# Mutating an antibody Fv against a phage helix-turn-helix protein

The target was a helix-turn-helix DNA binding domain protein from unclassified Caudoviricetes.

Target sequence: MDQPVTPVVSAAFDNPEEGTTATVDRLVMAASYWKISDSALRTLIYLTALACSSDKVISMTVPTADLDELERRGLARRDASRSDRVVLL

Starting Fv, VH then VL: VH: EVQLVQSGAEVKKPGSSVKVSCKASGGLFNDYGINWVRQAPGQGLEWMGGIFLLSGKTNYAQKFQGRVTITADESTSTAYMELSSLRSEDTAVYFCARTGPGDDPDNYIWGQGTMVTVSS VL: QSVLTQPPSASGTPGLRVTISCSGSSSNIGLGVVNWYQHLPGTAPKLLIHSHDIRASGVPDRFSGSKSGTSASLAISGLQSEDEADYYCAAERPRYFILVFGGGTKLTVL

The predicted pose of the binder on its target:
């Protein structure tokens, strides 16, 4: 059974001055305090890597349920004008 | 079952400090937060700050920044909130509350509260 | 002045439905999770609802929560006299470990 997927062409931090400590803190809070699902945590790691990259990844896809979980938790949201762009919160 | 037991009531003079303790018993001092919330007479609940026990990171409400210090001692399973430069308007019941981990509401457990009275 | 805005009071009739609103901003309710607390004077507050709509153990299903945009709502159907209490919304920002409260709503059951 195929699960729904969402294409993502870019990710960005909501804070343009995101440093390594803040990035690690986000992942620690997601994993240890909020205990998000393993699938969502892997997706968050992927999106974090995309946001840190100087190059754009084209045609990346992630489980739609993972994005929904991250949005419910306030850890990410899809851009209001383009749902294939993600902001890490 | 985790319980949060706070230190007893205190009467303080203006300009002094108070340090309220919050002992976690019946469980591990672990991957959750301890938050401090006060309620002045006739007022609502007011968040003062919190600590995430695993990392030791703290955050403080802007109103209390510079006057409040939240610490934890893992060896005694106790968190502390110290409020300095006390004023009469700091008279309140001070609560500690466990928050997290996860989205299980039953993990959100409150201490019994500590009355702090500031008077000359 | 509290960051989250609630009506200071509400009243309802036994057996009917009452709602309590909570208004915030994108930086708290919009991006965070919304919790609801019940507070009976002389006791510690009790968490009723976590993450907009997850009820704590022992909370009847006549209590429900919702979030839309920068606002949240607590609904109590089948209102009973023991529901008379103070009700607070609160928002948690997952990344920042920040918790903000509303001003509270005193619910009277008439």
């Amino acid at each position: 059974m195929d699960q729904p997927v969402t294409p993502v062409v870019s990710a960005a931090f909501d804070n343009p001055e995101e440093g390594t400590t803040a990035t690690v803190d986000r992942l620690v809070m997601a994993a240890s305090y909020w205990k998000i699902s393993d699938s969502a945590l892997r997706t968050l790691i992927y999106l974090t890597a995309l946001a840190c990259s100087s190059d754009k990844v084209i045609s990346m896809t992630v489980p739609t349920a993972d994005l929904d979980e991250l949005e419910r938790r306030g850890l990410a949201r899809r851009d209001a004008s383009r749902s294939d762009r993600v902001v890490l919160l | 079952e985790v319980q949060l037991v706070q230190s007893g009531a205190e009467v303080k003079k203006p300009g002094s400090s108070v340090k309220v303790s919050c002992k976690a018993s019946g469980g591990l001092f672990n991957d959750y937060g301890i938050n401090w919330v006060r309620q002045a007479p006739g007022q609502g609940l007011e968040w003062m700050g919190g600590i995430f026990l695993l990392s030791g990171k703290t955050n403080y409400a802007q109103k209390f920044q510079g006057r409040v210090t939240i610490t934890a001692d893992e060896s005694t399973s106790t968190a502390y909130m110290e409020l300095s430069s006390l004023r009469s308007e700091d008279t309140a019941v001070y609560f500690c509350a466990r928050t997290g981990p996860g989205d299980d509401p039953d993990n959100y457990i409150w201490g019994q509260g500590t009355m702090v009275t500031v008077s000359s | 002045q509290s960051v989250l805005t609630q009506p200071p009071s509400a009243s309802g009739t036994p057996g009917l439905r009452v709602t309590i609103s909570c208004s915030g901003s994108s930086s708290n309710i919009g991006l965070g999770v919304v919790n609801w607390y019940q507070h009976l004077p002389g006791t510690a507050p009790k968490l009723l609802i976590h993450s907009h709509d997850i009820r704590a153990s022992g909370v009847p299903d006549r209590f429900s929560g919702s979030k839309s945009g920068t606002s949240a709502s607590l609904a109590i159907s089948g209102l009973q006299s023991e529901d008379e209490a103070d009700y607070y919304c609160a928002a948690e920002r997952p990344r920042y470990f920040i918790l903000v409260f509303g001003g509270g709503t005193k619910l009277t059951v008439l």

Numbering is sequential along each chain, rather than by an antibody scheme. Antibody residues are labelled VH or VL; all others belong to the target.

The site centred on a helix presenting Met29, Tyr33 and Trp34. In the starting design, VH Phe52 and VL Phe97 lay against Met29 and Tyr33, while VH Thr99 and VL Glu92 hydrogen-bonded to Tyr33. Around them, salt bridges joined VH Lys57 to Asp25, VH Asp31 to Lys35, VL Asp53 to Arg72 and VH Asp103 to Arg73.

Every structure and binding outcome here was predicted, and none was measured.

## Design 1: VH Gly102 to Arg, VL Leu31 to Tyr, VL Tyr96 to Lys

These mutations were expected to reduce affinity sharply relative to the start. VH Gly102 had shared a backbone hydrogen bond with Tyr33, VL Leu31 had rested on Leu89, and VL Tyr96 had grazed Asp14. The mutant could not be placed reliably on the target, leaving the cause unclear.

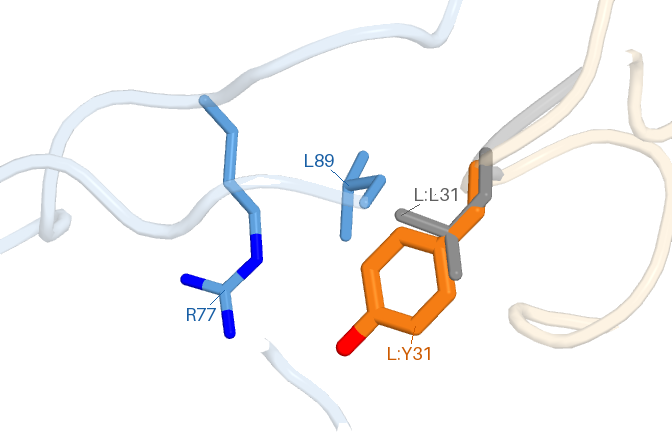
VL Leu31 to Tyr near target Arg77 and Leu89, with the old side chain gray, the new orange and target residues blue. Here and below, any dashes link polar atoms that lie close in one sampled model; some don't hold up in repeat predictions, and the text doesn't count them.

## Design 2: VH Leu54 to Phe, VL Ile54 to Arg, VL Glu92 to Asp

This trio greatly underperformed the start in silico and gave no dependable complex. VH Leu54 and VL Ile54 had been peripheral, whereas VL Glu92 had engaged Tyr33 and Trp34. Aspartate keeps the charge but may have been too short to reach them.

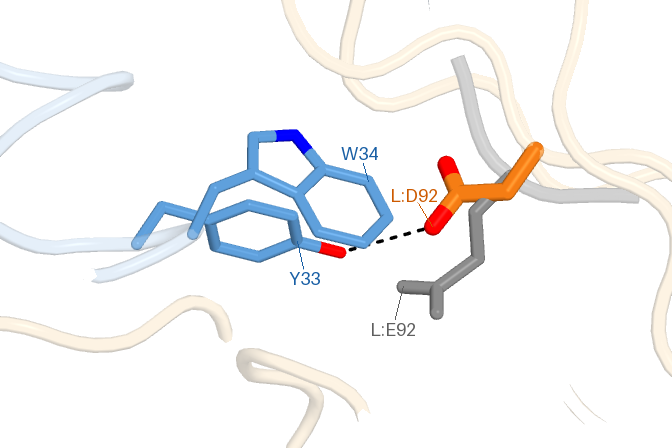
VL Glu92 to Asp beside target Tyr33 and Trp34.

## Design 3: VH Ser55 to Tyr, VL Leu31 to Ser

This pair was expected to enhance affinity, and the design became the current lead. VH Ser55 had lacked a stable contact, but tyrosine lay against Asp25 and Val28 and hydrogen-bonded to Asp25. VL Ser31 still met Leu89, and VL His52 gained a hydrogen bond to the Arg72 backbone. Tyrosine's reach plausibly helped, although neither mutation was tested alone.

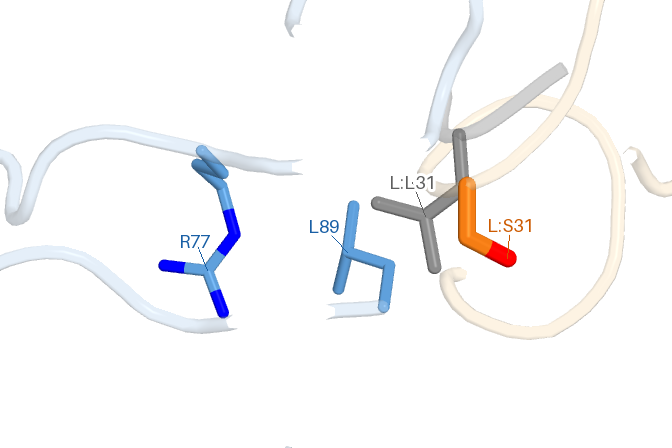
VL Leu31 to Ser near target Arg77 and Leu89.

## Design 4: VH Lys57 to Arg, VL Val33 to Phe

The result was expected to be a much weaker binder than the current lead. VH Lys57 had paired with Asp25, and VL Val33 had nestled against Trp34 and Arg73. Larger side chains may have crowded these spots, but no trustworthy placement emerged to confirm it.

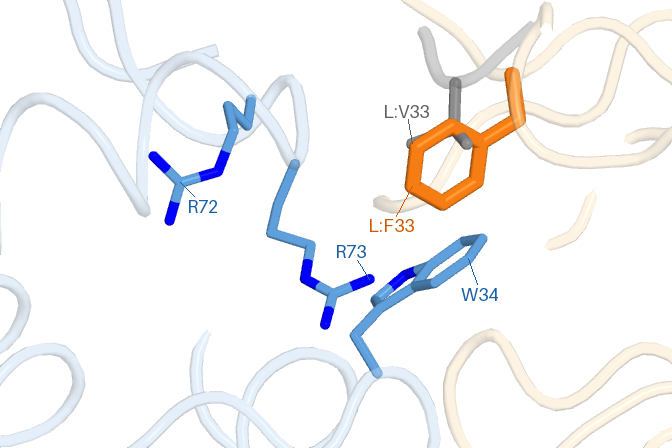
VL Val33 to Phe with target Trp34, Arg72 and Arg73.

## Design 5: VH Phe52 to Tyr, VL Phe97 to Asn

Replacing both phenylalanines was expected to reduce affinity greatly, and the binding geometry became uncertain. Both rings had covered Met29 and Tyr33. A hydroxyl or amide is costly to bury without a partner, so this patch probably preferred nonpolar neighbours.

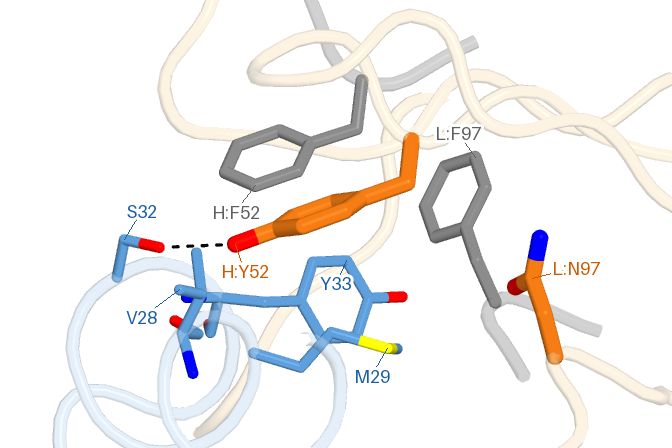
VH Phe52 to Tyr and VL Phe97 to Asn around target Met29, Ser32 and Tyr33.

## Design 6: VH Tyr32 to His, VH Leu54 to Gly

In silico, this design roughly matched the current lead, which was retained. VH His32 skimmed Tyr33 as the tyrosine had, and VH Gly54 gave up only a faint contact with Ser32. VL Ser51 lost its hydrogen bond to Arg73 without evident cost.

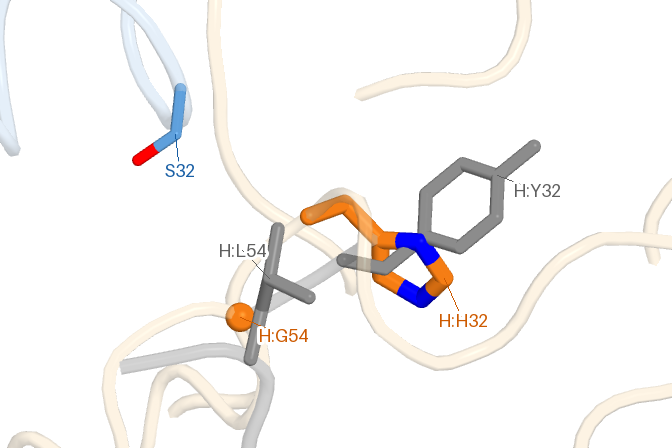
VH Tyr32 to His and VH Leu54 to Gly with target Ser32.

## Design 7: VH Thr99 to Val, VH Tyr108 to Val

The double valine design underperformed heavily in silico, with no convincing bound arrangement. VH Thr99 had hydrogen-bonded to Tyr33, which VH Tyr108 only brushed. Valine resembles threonine in shape but lacks its hydroxyl, a possible reason for the loss.

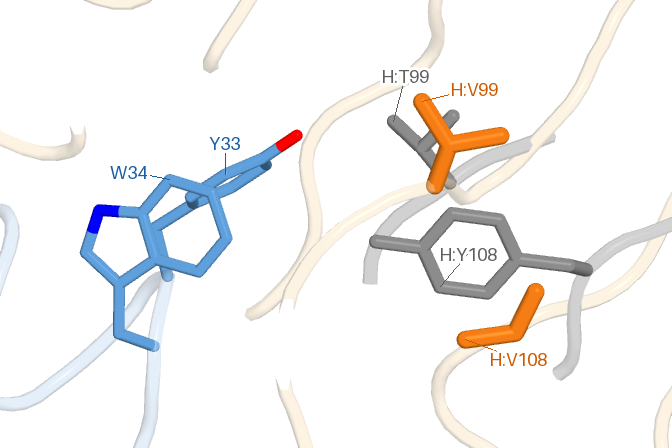
VH Thr99 to Val and VH Tyr108 to Val near target Tyr33 and Trp34.

## Design 8: VH Pro101 to Tyr, VH Gly102 to Gln, VH Tyr108 to Trp

A far weaker binder was expected from these CDR-H3 mutations. VH Pro101 had leaned on Lys35, beside the backbone bond from VH Gly102 to Tyr33. Proline restricts a backbone and glycine permits unusual turns, so replacing both may have reshaped the loop, though the model was too uncertain to tell.

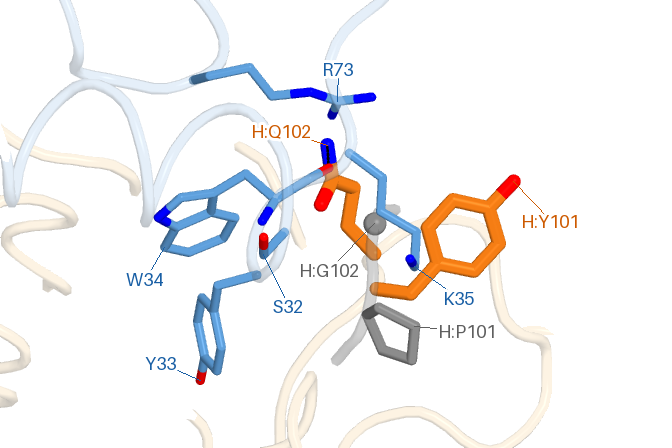
VH Pro101 to Tyr and VH Gly102 to Gln near target Tyr33, Trp34 and Lys35.

## Design 9: VH Tyr55 to Phe, VH Asp103 to Ser

Together, these were expected to reduce affinity substantially. Lacking a hydroxyl, VH Phe55 kept Val28 but lost Asp25. VH Ser103 gave up the salt bridge and packing with Arg73, and the VH Gly100 backbone lost a hydrogen bond to Tyr33. Any of these polar losses could have mattered.

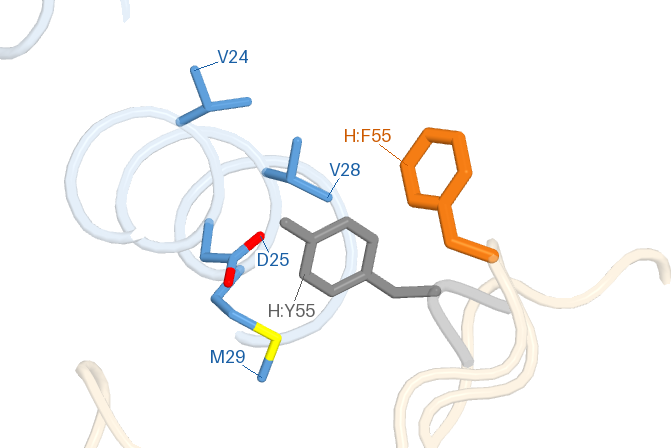
VH Tyr55 to Phe beside target Asp25 and Val28.

## Design 10: VH Pro101 to Ser, VH Gly102 to Trp, VL Arg95 to Glu

This combination severely underperformed in silico and could not be positioned with confidence. VL Arg95 had formed a salt bridge with Glu18 while lying against Arg26. Glutamate might suit Arg26 yet repel Glu18, and the VH mutations may again have disturbed the loop at Tyr33 and Lys35.

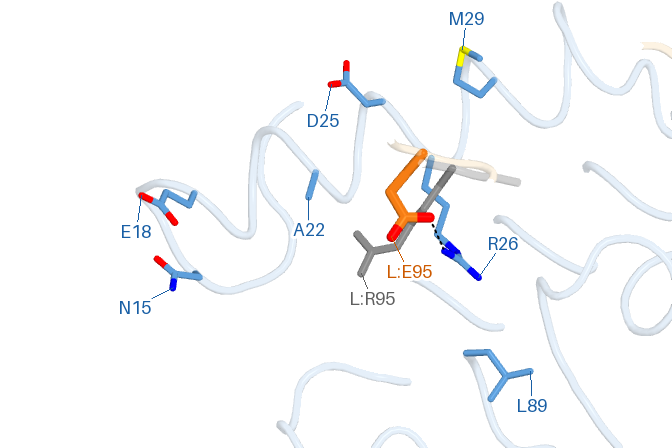
VL Arg95 to Glu among target Glu18, Asp25, Arg26 and Leu89.

## Design 11: VH Tyr55 to Phe, VH Gly102 to Gln

This design was expected to be a much weaker binder, and its modelled complex was unreliable. VH Phe55 lacked the hydroxyl available to Asp25, while VH Gln102 may have strained the backbone that bonded to Tyr33. Both had appeared in earlier losing combinations.

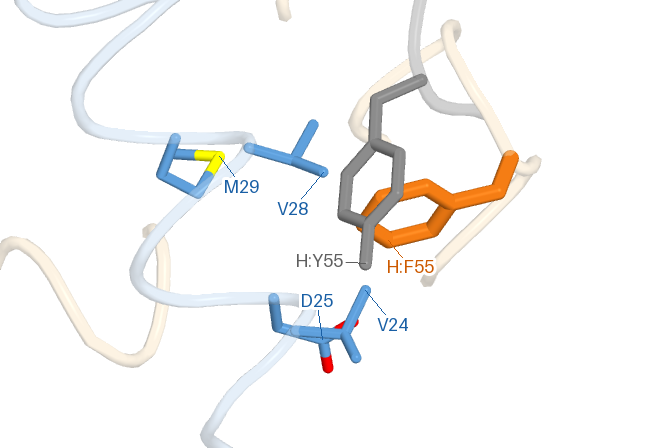
VH Tyr55 to Phe with target Val24, Asp25, Val28 and Met29.

## Design 12: VH Gly100 to Lys, VH Gly102 to Asp, VL Ile98 to Ala

These mutations underperformed the current lead in silico. VH Lys100 bonded to the Tyr33 backbone and added packing against Tyr33 and Trp34, but VH Asp102 lost glycine's backbone bond. VH Thr99 also lost its bond to Tyr33, as did VH Asp103 and VL Ser51 theirs to Arg73. VL position 98 made no lasting contact either way. The new packing apparently could not repay the disrupted polar network.

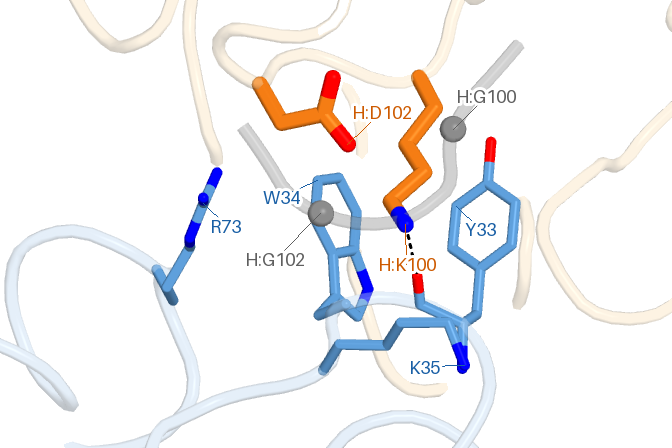
VH Gly100 to Lys and VH Gly102 to Asp near target Tyr33, Trp34 and Arg73.

## Design 13: VH Leu54 to Phe, VL Pro94 to Ser

This pair outperformed the current lead in silico, and both mutations were carried forward. VH Phe54 settled against Ser32, which leucine had scarcely reached. VL Ser94 kept the backbone hydrogen bond to Trp34 and added a bond to the Arg73 backbone, something proline's side chain cannot do. VL His52 also gained packing against Arg72. The result suggested that VH Phe54 alone had not sunk Design 2.

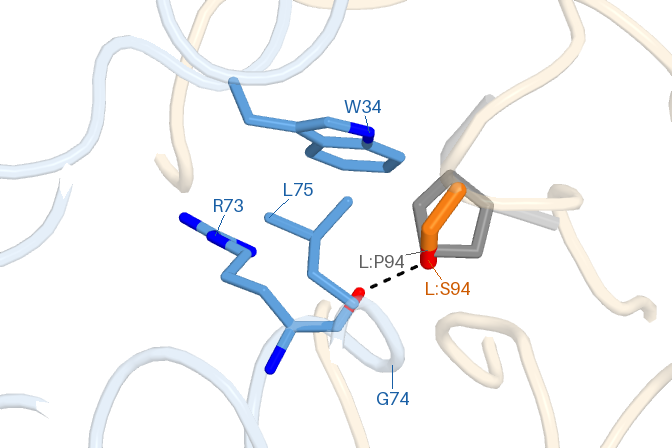
VL Pro94 to Ser with target Trp34, Arg73, Gly74 and Leu75.

## Design 14: VH Gly33 to Ile, VH Pro105 to Asp, VL Tyr96 to Thr

Expected to be a stronger binder, this design became the current lead. VH Ile33 pressed against target Tyr33, where glycine had offered little surface. Neither VH Asp105 nor VL Thr96 contacted the target consistently. Elsewhere, VH Lys57 gained packing against Asp25 and VL Ser94 against Trp34, while VL Arg95 lost its Glu18 salt bridge and Leu89 packing, and VH Asp103 its Arg73 packing. Fuller burial of Tyr33 may have helped, but no design isolated it.

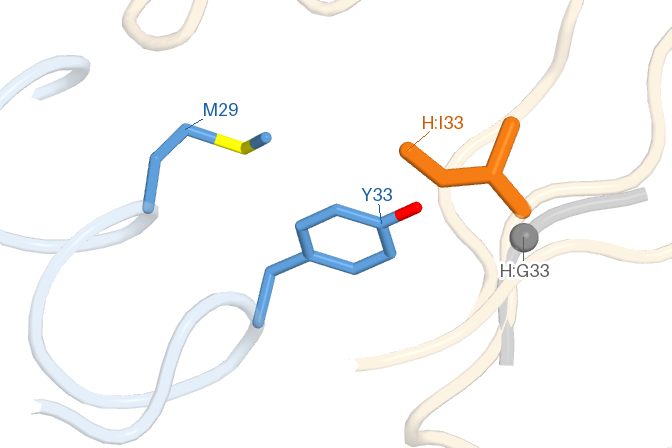
VH Gly33 to Ile beside target Met29 and Tyr33.

## Design 15: VH Lys57 to Thr, VH Thr99 to Val

These changes were expected to reduce affinity steeply. Short, neutral VH Thr57 lost the salt bridge to Asp25. VH Val99 touched Tyr33 without hydrogen-bonding to it, and VL Glu92 lost its bond there too. Nonpolar contact seemed a poor substitute for these polar partners.

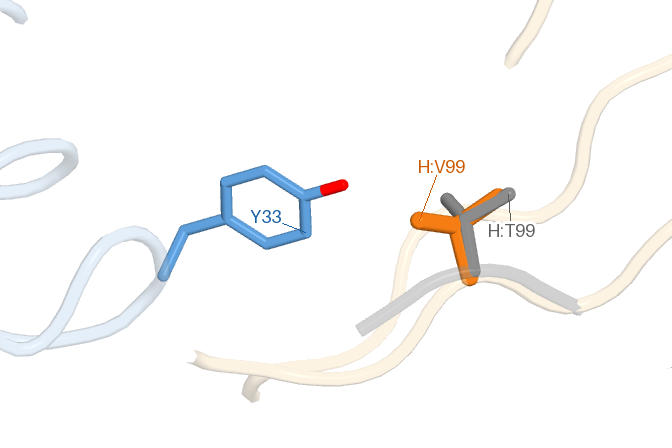
VH Thr99 to Val beside target Tyr33.

## The final design

Design 14 was the best overall, far outperforming the start in silico with a confidently predicted interface. It carried VH Gly33 to Ile, VH Leu54 to Phe, VH Ser55 to Tyr, VH Pro105 to Asp, VL Leu31 to Ser, VL Pro94 to Ser and VL Tyr96 to Thr.

Final sequence: VH: EVQLVQSGAEVKKPGSSVKVSCKASGGLFNDYIINWVRQAPGQGLEWMGGIFLFYGKTNYAQKFQGRVTITADESTSTAYMELSSLRSEDTAVYFCARTGPGDDDDNYIWGQGTMVTVSS VL: QSVLTQPPSASGTPGLRVTISCSGSSSNIGSGVVNWYQHLPGTAPKLLIHSHDIRASGVPDRFSGSKSGTSASLAISGLQSEDEADYYCAAERSRTFILVFGGGTKLTVL

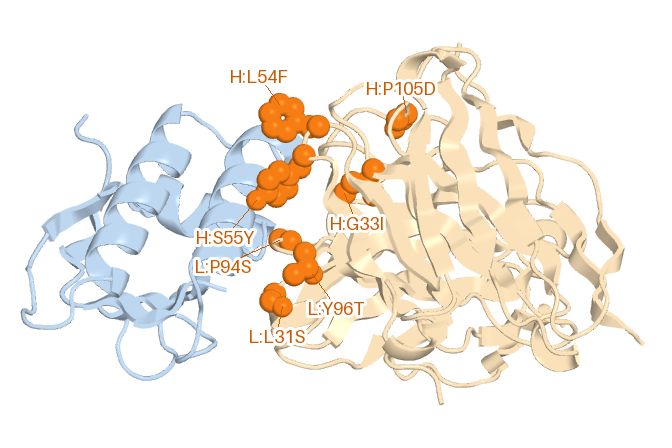
The final complex, with the target pale blue, the binder pale orange and mutated side chains as orange spheres.

## What this target wants from a binder

The predictions favored nonpolar cover over Met29, Ser32 and Tyr33, from VH Ile33, VH Phe52, VH Phe54 and VL Phe97, with VH Thr99 and VL Glu92 as hydrogen-bond partners for Tyr33. Beside Trp34 and Arg73, they favored compact VL Val33 and small, polar VL Ser94. At the rim, they preferred VH Tyr55 and positive VH Lys57 facing Asp25, and retained acidic VH Asp31 and VL Asp53 facing Lys35 and Arg72.

They argued against replacing VH Gly102, adding bulk at VL Val33, making the central phenylalanines more polar, or removing the polar partners of Asp25 and Tyr33. Because the mutations always came in groups, each single-position preference remains an inference.